Engineer: The target is a Mycobacteriaceae ester cyclase, or possibly one domain of it: MASTRAELEDLYRRYLNACNDHDIDRMSTFYSGAIRVNDSPMPPGAVAEQFAPIFAAFPDWRWEVRGLAIDGDLISLRFEVGGTHLGTFAGVPGTNRRVSIPEFTIYRVEDQLFADVWDLSDMTSLLAQISH

The binder is a nanobody, numbered sequentially rather than by an antibody scheme, and it starts as: QVQLVESVGGLVQPGDSLRLSCAASGPSRYIGAMAWFRQVPGKEREFVSHIFFRNFTQYADSVEGRFTISRDSAKRTVYLQMNTLAPEDTAAYYCAAEIVDPDKYDPDSAEISWGQGTLVTVSS

Predicted complex (target, then binder):
């Protein structure tokens, strides 16, 4: 049975709260055991653990929703994301600079779990903001 | 302590390909960026490539287009596919990983684990 729009909005709100709380364990509970990230299969724990370096380097990292669209079983998000660069990220020690980048994510939902995540973050811009 | 173990390198001819791997073993810790560096004797160790969040990659100019970094997060393993090898690529290749703790902020504290290095020789 397909989820209603209201059910998908509630699912996403709860997931976003976990993300903005930096709660890796709670985030992992939203992923299907068969989840794919950008078309690659990945265990749910590993999906959530990808965020650990971001939270360590940017302890105030936050997703701010700028657009949300729901069509069928797809949730599409446009974010502004960012934080303060306080720890080492991708080999760059903390600079105390504030960063902000766009991120686009599409989730496919199956049985109230994320089964696919397609994500594009502007990491080129992030690295430029902490390198110069 | 997390330990990184590189695959055996080799002796190859110019134009050949070689694939290196590096696996993390030991306690389960969060791993951030994983990287390859190389060192020619008598020179400083130089950056080759790294892979980080959602498999974003960067390469040194000297290898871009010829080398490809990838990883398997489930196996905690990073790979370096080296194509079109030239004598200038002869070096000891080292993998490195950032070991992180998201619950314990410390701006100096990304623990870097290094492999012991593996020799790649491209005949001249």
């Amino acid at each position: 049975m397909a989820s209603t729009r209201a059910e998908l909005e509630d699912l996403y709100r709860r997931y976003l709260n976990a993300c903005n709380d930096h709660d890796i364990d709670r985030m992992s509970t939203f992923y299907s055991g068969a989840i794919r990230v950008n078309d690659s299969p990945m265990p749910p724990g590993a999906v959530a653990e990808q965020f650990a370096p971001i939270f360590a380097a940017f302890p105030d990292w936050r997703w701010e929703v700028r657009g949300l669209a729901i069509d069928g079983d797809l949730i599409s998000l446009r974010f502004e994301v960012g934080g303060t660069h306080l720890g080492t990220f991708a080999g760059v020690p903390g600079t105390n600079r504030r960063v902000s980048i766009p991120e686009f994510t599409i989730y496919r939902v199956e049985d109230q779990l994320f089964a696919d995540v397609w994500d594009l973050s502007d990491m080129t811009s992030l690295l430029a903001q902490i390198s110069h | 302590q997390v330990q990184l173990v590189e695959s055996v390198g080799g002796l190859v001819q110019p134009g050949d390909s070689l694939r290196l791997s590096c696996a993390a073993s030991g306690p389960s810790r969060y791993i951030g960026a994983m990287a390859w560096f190389r060192q020619v004797p008598g020179k400083e160790r130089e950056f080759v490539s790294h892979i980080f969040f959602r498999n974003f990659t960067q390469y040194a100019d000297s290898v871009e287009g010829r080398f490809t970094i990838s990883r398997d997060s489930a196996k905690r393993t990073v790979y370096l596919q080296m194509n079109t090898l030239a004598p200038e690529d002869t070096a000891a290749y080292y993998c490195a990983a950032e070991i992180v703790d998201p619950d314990k902020y410390d701006p100096d504290s990304a623990e870097i684990s290094w492999g012991q290095g593996t020799l790649v020789t491209v005949s001249s």

Where does it sit?

Analyst: Every structure and binding outcome here is a computer prediction, not a measurement. The nanobody's CDR2 reaches target V37, Q50, F51, I54, D119, M123 and L127. Its CDR3 lies along the target's helical A52 and P53 and the loop from L86 to G91, while CDR1 meets target E49 and A52. Each mutant is compared with the parent sequence, meaning the best design so far.

Engineer: Does the Y30Q, F52N mutant enhance binding to the target?

Analyst: No, predicted binding falls sharply. In the parent sequence, Y30 in CDR1 rests on target E49 and A52, and F52 in CDR2 covers target F89, A90, M123 and L127. The mutant cannot be placed reliably. A small polar amide seems ill suited to that hydrophobic patch, though either swap could be responsible.

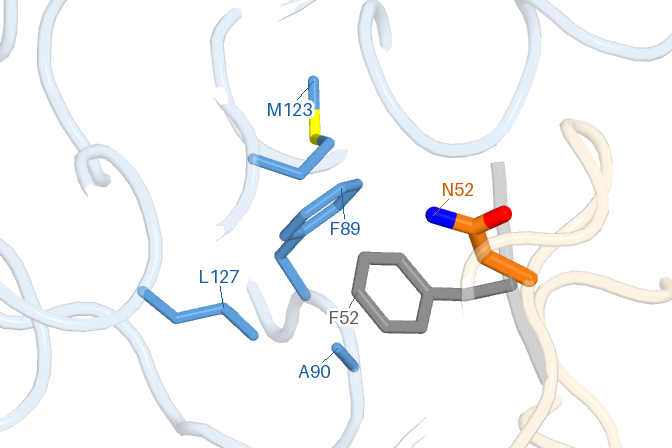
F52N laid onto the parent pose, with the old side chain gray, the new one orange, and target F89, A90, M123 and L127 blue. Only one of the repeated predictions is pictured each time, with dashes for its possible hydrogen bonds; the discussion ignores those that don't recur across predictions.

Engineer: Does F52H with R54H make the association less stable?

Analyst: Yes, it is predicted to be far less stable, and no dependable pose emerges. Binder R54, also in CDR2, lies against target V37, hydrogen-bonds to Q50 and forms a salt bridge with D119. Histidine is shorter and mostly uncharged, so it probably cannot replace that bridge. At 52, it brings polarity to the hydrophobic patch.

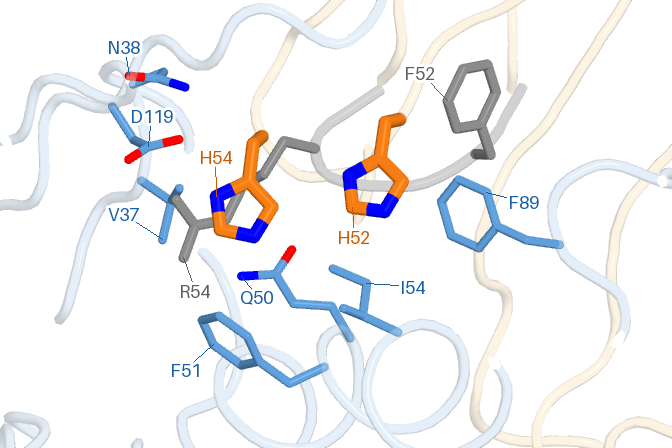
R54H and F52H, with target V37, Q50, F51, F89 and D119.

Engineer: What happens when the binder carries R54Y and Y105F?

Analyst: Binding probably deteriorates a great deal. Binder Y54 contacts target V37, F51 and D119 and has a backbone hydrogen bond to Q50, but the salt bridge is gone. In CDR3, F105 keeps the tyrosine's contacts with target P59 and L86 and adds A56 and G87. The missing charge is the likelier cause.

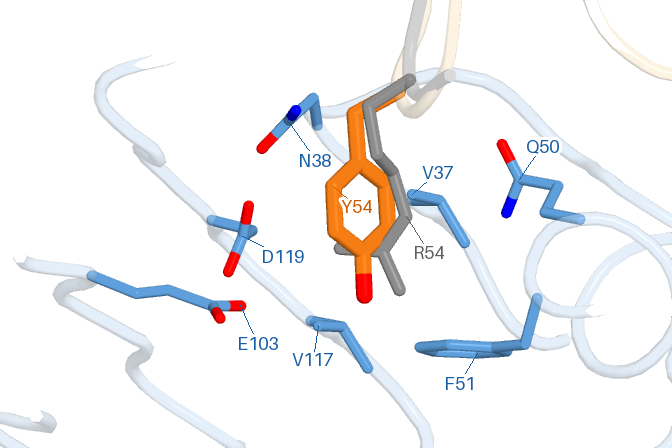
R54Y among target V37, Q50, F51 and D119.

Engineer: Do I31T and F53R enhance binding?

Analyst: No, they greatly reduce predicted binding and leave the pose uncertain. I31 in CDR1 only grazes target P53, whereas F53 in CDR2 nestles among target Q50, F51, I54 and M123. Putting a charge into those largely nonpolar surroundings is the more plausible problem.

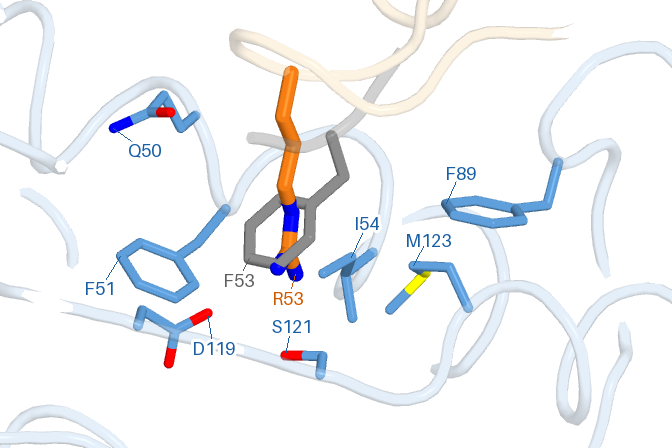
F53R laid onto the parent pose, near target Q50, F51, I54 and M123.

Engineer: Does R54N alone make the association less stable?

Analyst: Yes, the computed association is much less stable, with no trustworthy placement. This single swap shows that binder position 54 matters in its own right. Asparagine can form hydrogen bonds, but it lacks arginine's reach and the positive charge that pairs with target D119.

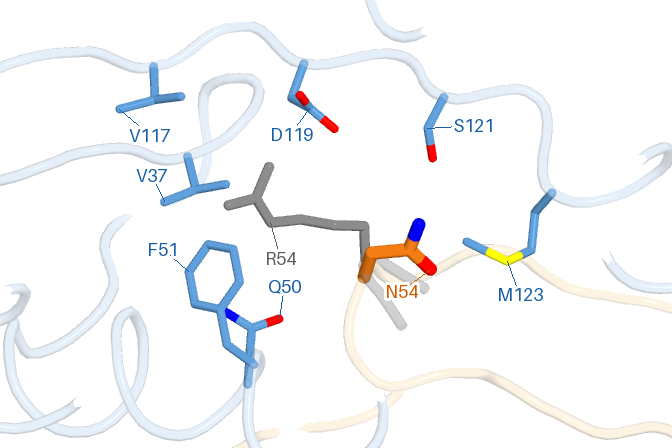
R54N near target V37, Q50, F51 and D119.

Engineer: What happens to binding with E98G and Y105I?

Analyst: It probably becomes far weaker, and the binder has no clear pose. E98 in CDR3 lies on target A90 and hydrogen-bonds to the backbone of G91. Glycine has no side chain to do either, and may loosen the loop. Isoleucine also replaces the ring that meets target P59 and L86, so the blame cannot be divided.

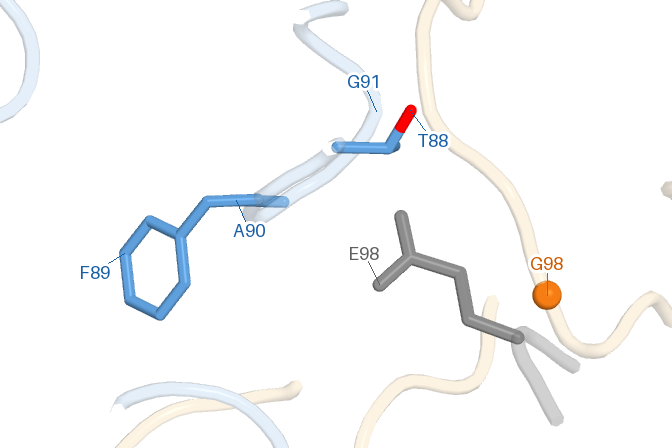
E98G laid onto the parent pose, beside target T88, F89, A90 and G91.

Engineer: Does the F52L, D106T mutant enhance binding?

Analyst: Yes, it enhances predicted binding and becomes the parent sequence. Binder L52 keeps target A90 and L127 but releases F89 and M123. T106 in CDR3 brushes target A56, where aspartate had no lasting contact. Meanwhile, binder F56 gains target T124 and L127, and binder E98 gains target F89, although a few contacts elsewhere disappear. A smaller side chain that stays hydrophobic may let its neighbours settle closer, but removing the charge at 106 could also help.

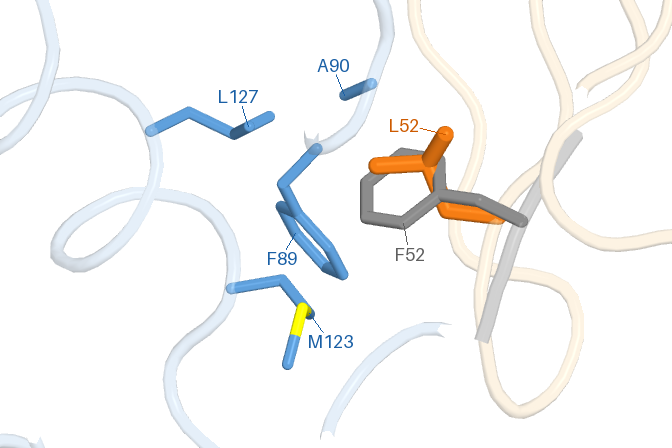
F52L with target F89, A90, M123 and L127.

Engineer: Does Y105P make the association less stable?

Analyst: No, it is predicted to become more stable, and the swap is carried forward. In the parent sequence, binder Y105 now sits against target I24, A52 and F55. Proline contacts target A52, F55 and A56, and forms a backbone-to-backbone hydrogen bond with A56. Binder P102 also gains target E49, and binder P107 gains target A56 and G87. Proline restricts the backbone, so it may hold CDR3 in a shape that fits the helix.

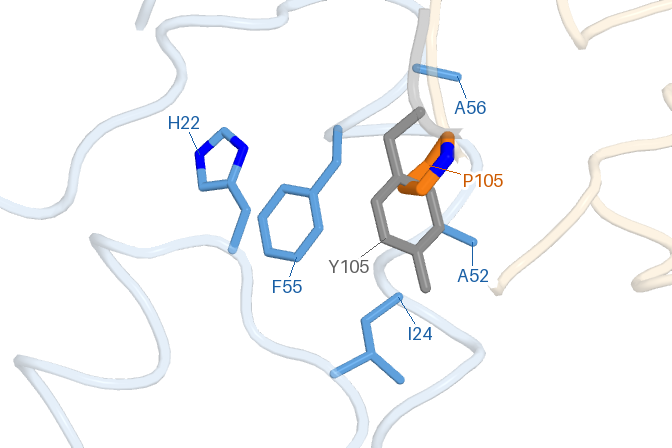
Y105P with target I24, A52, F55 and A56.

Engineer: What happens when the binder carries Y30K and R54Q?

Analyst: Binding probably drops steeply. Binder K30 still meets target E49 and Q50, trading P53 for A52. Binder Q54 touches target D119 but loses the salt bridge, the Q50 hydrogen bond and the V37 contact. That again suggests a neutral amide cannot stand in for arginine, although K30 may contribute.

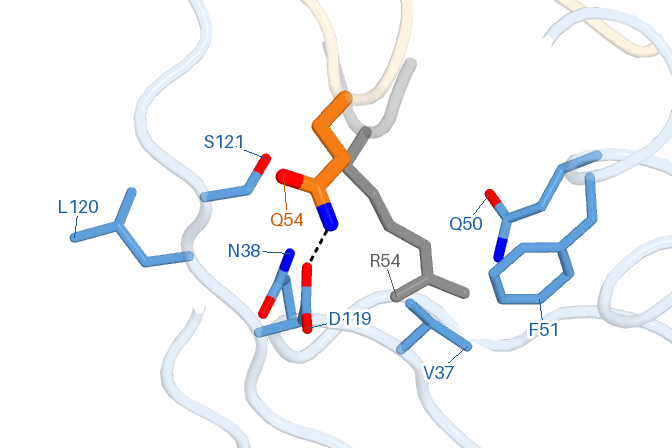
R54Q near target V37, Q50, F51 and D119.

Engineer: Do Y30W and P105T enhance binding?

Analyst: No, modelled binding is much reduced. Binder W30 lies against target I24, E49 and A52 and even hydrogen-bonds to E49. But T105 makes no lasting target contact, and binder P102 and P107 lose the contacts they gained with P105. The loss seems to spread along CDR3, as expected if proline shapes the loop.

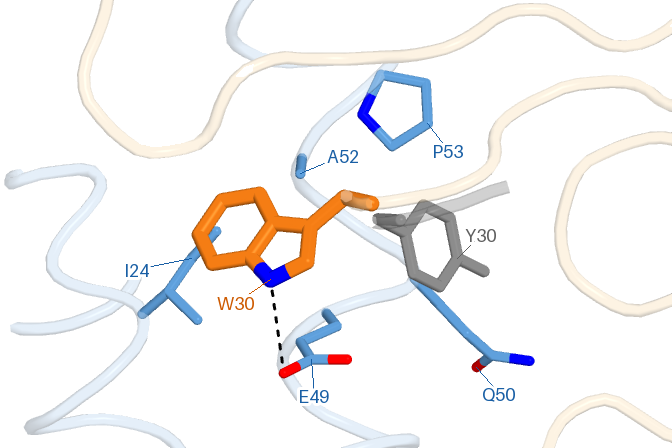
Y30W with target I24, E49, Q50, A52 and P53.

Engineer: Does F56H with P105S make the association less stable?

Analyst: Yes, far less stable in the prediction. H56 in CDR2 keeps target M123 and T124 but lets go of L127. Binder S105, like threonine, comes away from the target, and the backbone hydrogen bond to A56 goes too. Both swaps exchange a nonpolar ring for something more polar, and either could be costly.

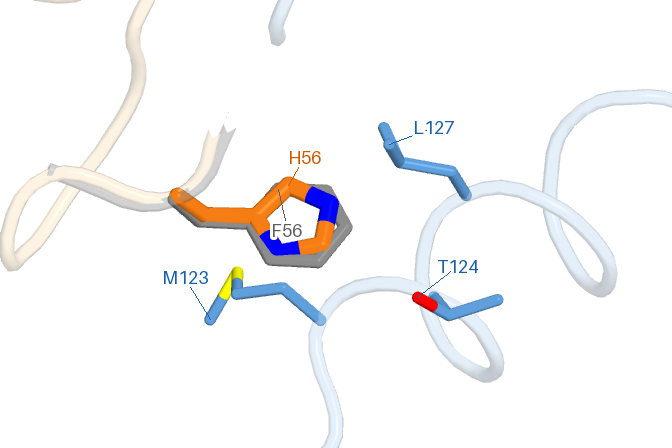
F56H beside target M123, T124 and L127.

Engineer: What happens to binding with R54F and V100I?

Analyst: It probably deteriorates severely. Binder F54 fits against target V37, Q50, F51 and D119, with a backbone hydrogen bond to Q50. I100 in CDR3 keeps target A52 and P53 and adds A56. As with tyrosine at 54, the added packing apparently cannot make up for the lost salt bridge, though the isoleucine's effect is not separated out.

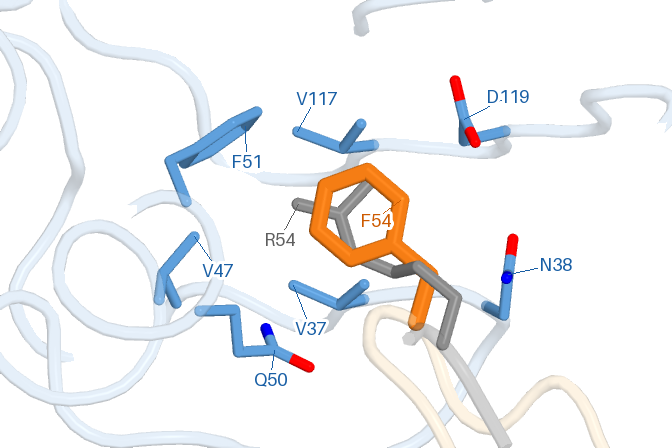
R54F among target V37, Q50, F51 and D119.

Engineer: Does the P102Y, A110I mutant enhance binding?

Analyst: Yes, computed binding improves, and both CDR3 swaps join the parent sequence. Binder Y102 only skims target E49, which the proline rested on. Binder A110 has no persistent contact in the preceding design, whereas I110 reaches target A56, A57, G87 and T88. The larger hydrophobic side chain plausibly fills space between the target's helix and loop, though it is not tested alone.

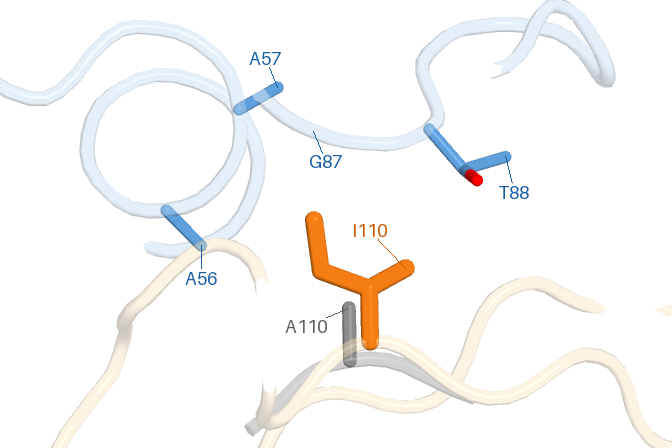
A110I with target A56, A57, G87 and T88.

Engineer: Do Y30F and P107M make the association less stable?

Analyst: Yes, predicted stability declines. Binder F30 keeps target E49 and A52 and adds I24, and binder R29 gains salt bridges to target D25 and E49. However, M107 merely grazes target L86, where proline contacts A56, P59 and L86, and binder I110 loses target G87. A poorer CDR3 fit may outweigh the gains in CDR1.

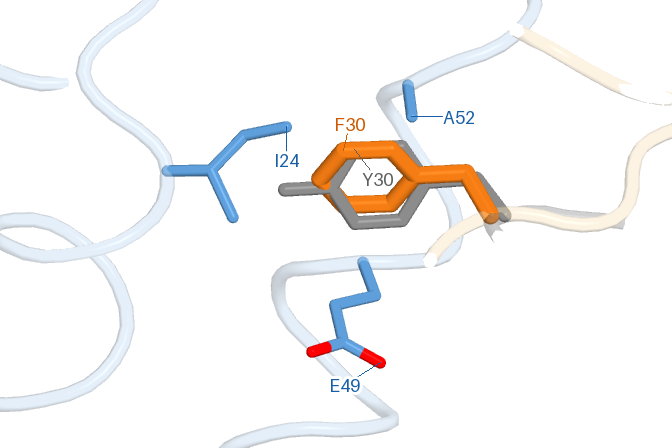
Y30F near target I24, E49 and A52.

Engineer: What happens when the binder carries G32E and F56L?

Analyst: Binding probably suffers heavily, and no convincing pose remains. G32 in CDR1 just brushes target P53, so glutamate may crowd that spot. Leucine may also cover target M123, T124 and L127 less well than binder F56 does. Without a pose, neither explanation can be checked.

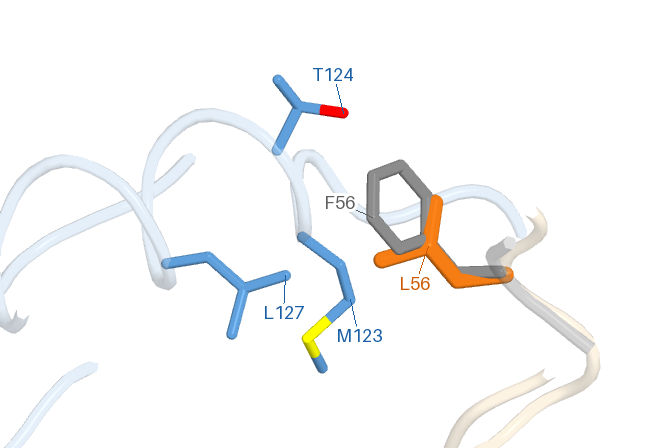
F56L beside target M123, T124 and L127.

Engineer: Does Q58S enhance binding?

Analyst: No, predicted binding is essentially unaltered, and the parent sequence keeps Q58. Glutamine and serine at this CDR2 position both make only glancing contact with target L127, so there seems little to lose by shortening it.

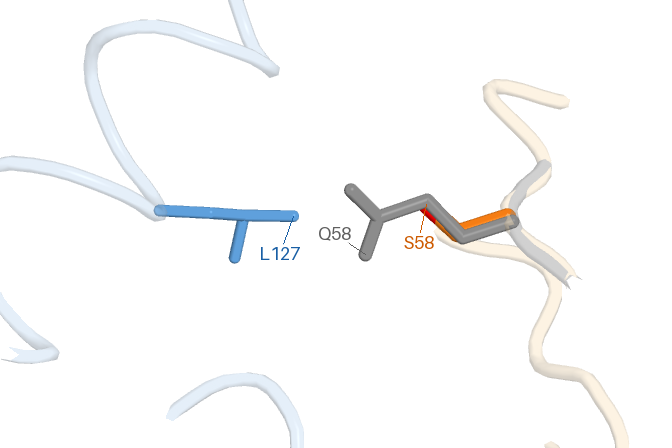
Q58S near target L127.

Engineer: Which design is best overall?

Analyst: The one carrying F52L, P102Y, Y105P, D106T and A110I. Its modelled interface is confident, and it is predicted to bind far better than the starting nanobody. Its sequence is: QVQLVESVGGLVQPGDSLRLSCAASGPSRYIGAMAWFRQVPGKEREFVSHILFRNFTQYADSVEGRFTISRDSAKRTVYLQMNTLAPEDTAAYYCAAEIVDYDKPTPDSIEISWGQGTLVTVSS

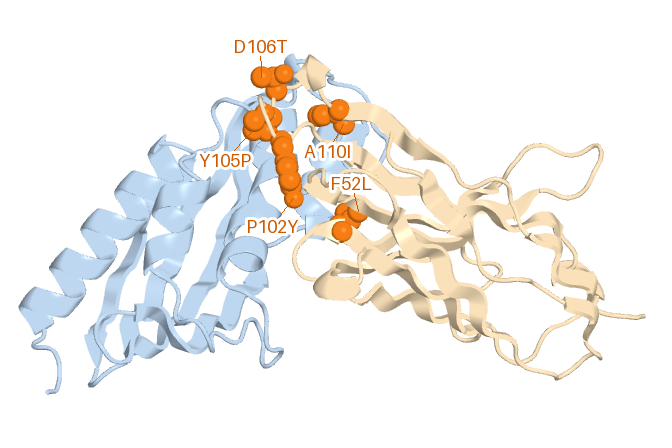
The whole final complex, with the target pale blue, the binder pale orange and the side chains that differ from the start as orange spheres.

Engineer: So what does this target want from a binder?

Analyst: The predictions favor arginine at binder 54, paired with target D119 and Q50, amid nonpolar CDR2 side chains. Those are L52 on target A90 and L127, F53 on target Q50, F51 and I54, and F56 on target M123, T124 and L127.

In CDR3, they favor prolines at 105 and 107 and isoleucine at 110, all gathered around target A56. Binder E98 hydrogen-bonds to the backbone of target A90 and G91, and binder V100 rests on target P53. In CDR1, Y30 stays against target E49 and A52, though it is never varied alone, while CDR2 position 58 tolerates serine.

They argue against replacing binder R54, even with a ring that packs well. Polar or charged side chains at binder 52, 53 and 56 also look unfavorable, as does removing E98, P105 or P107, but those warnings rest on paired swaps and are less certain.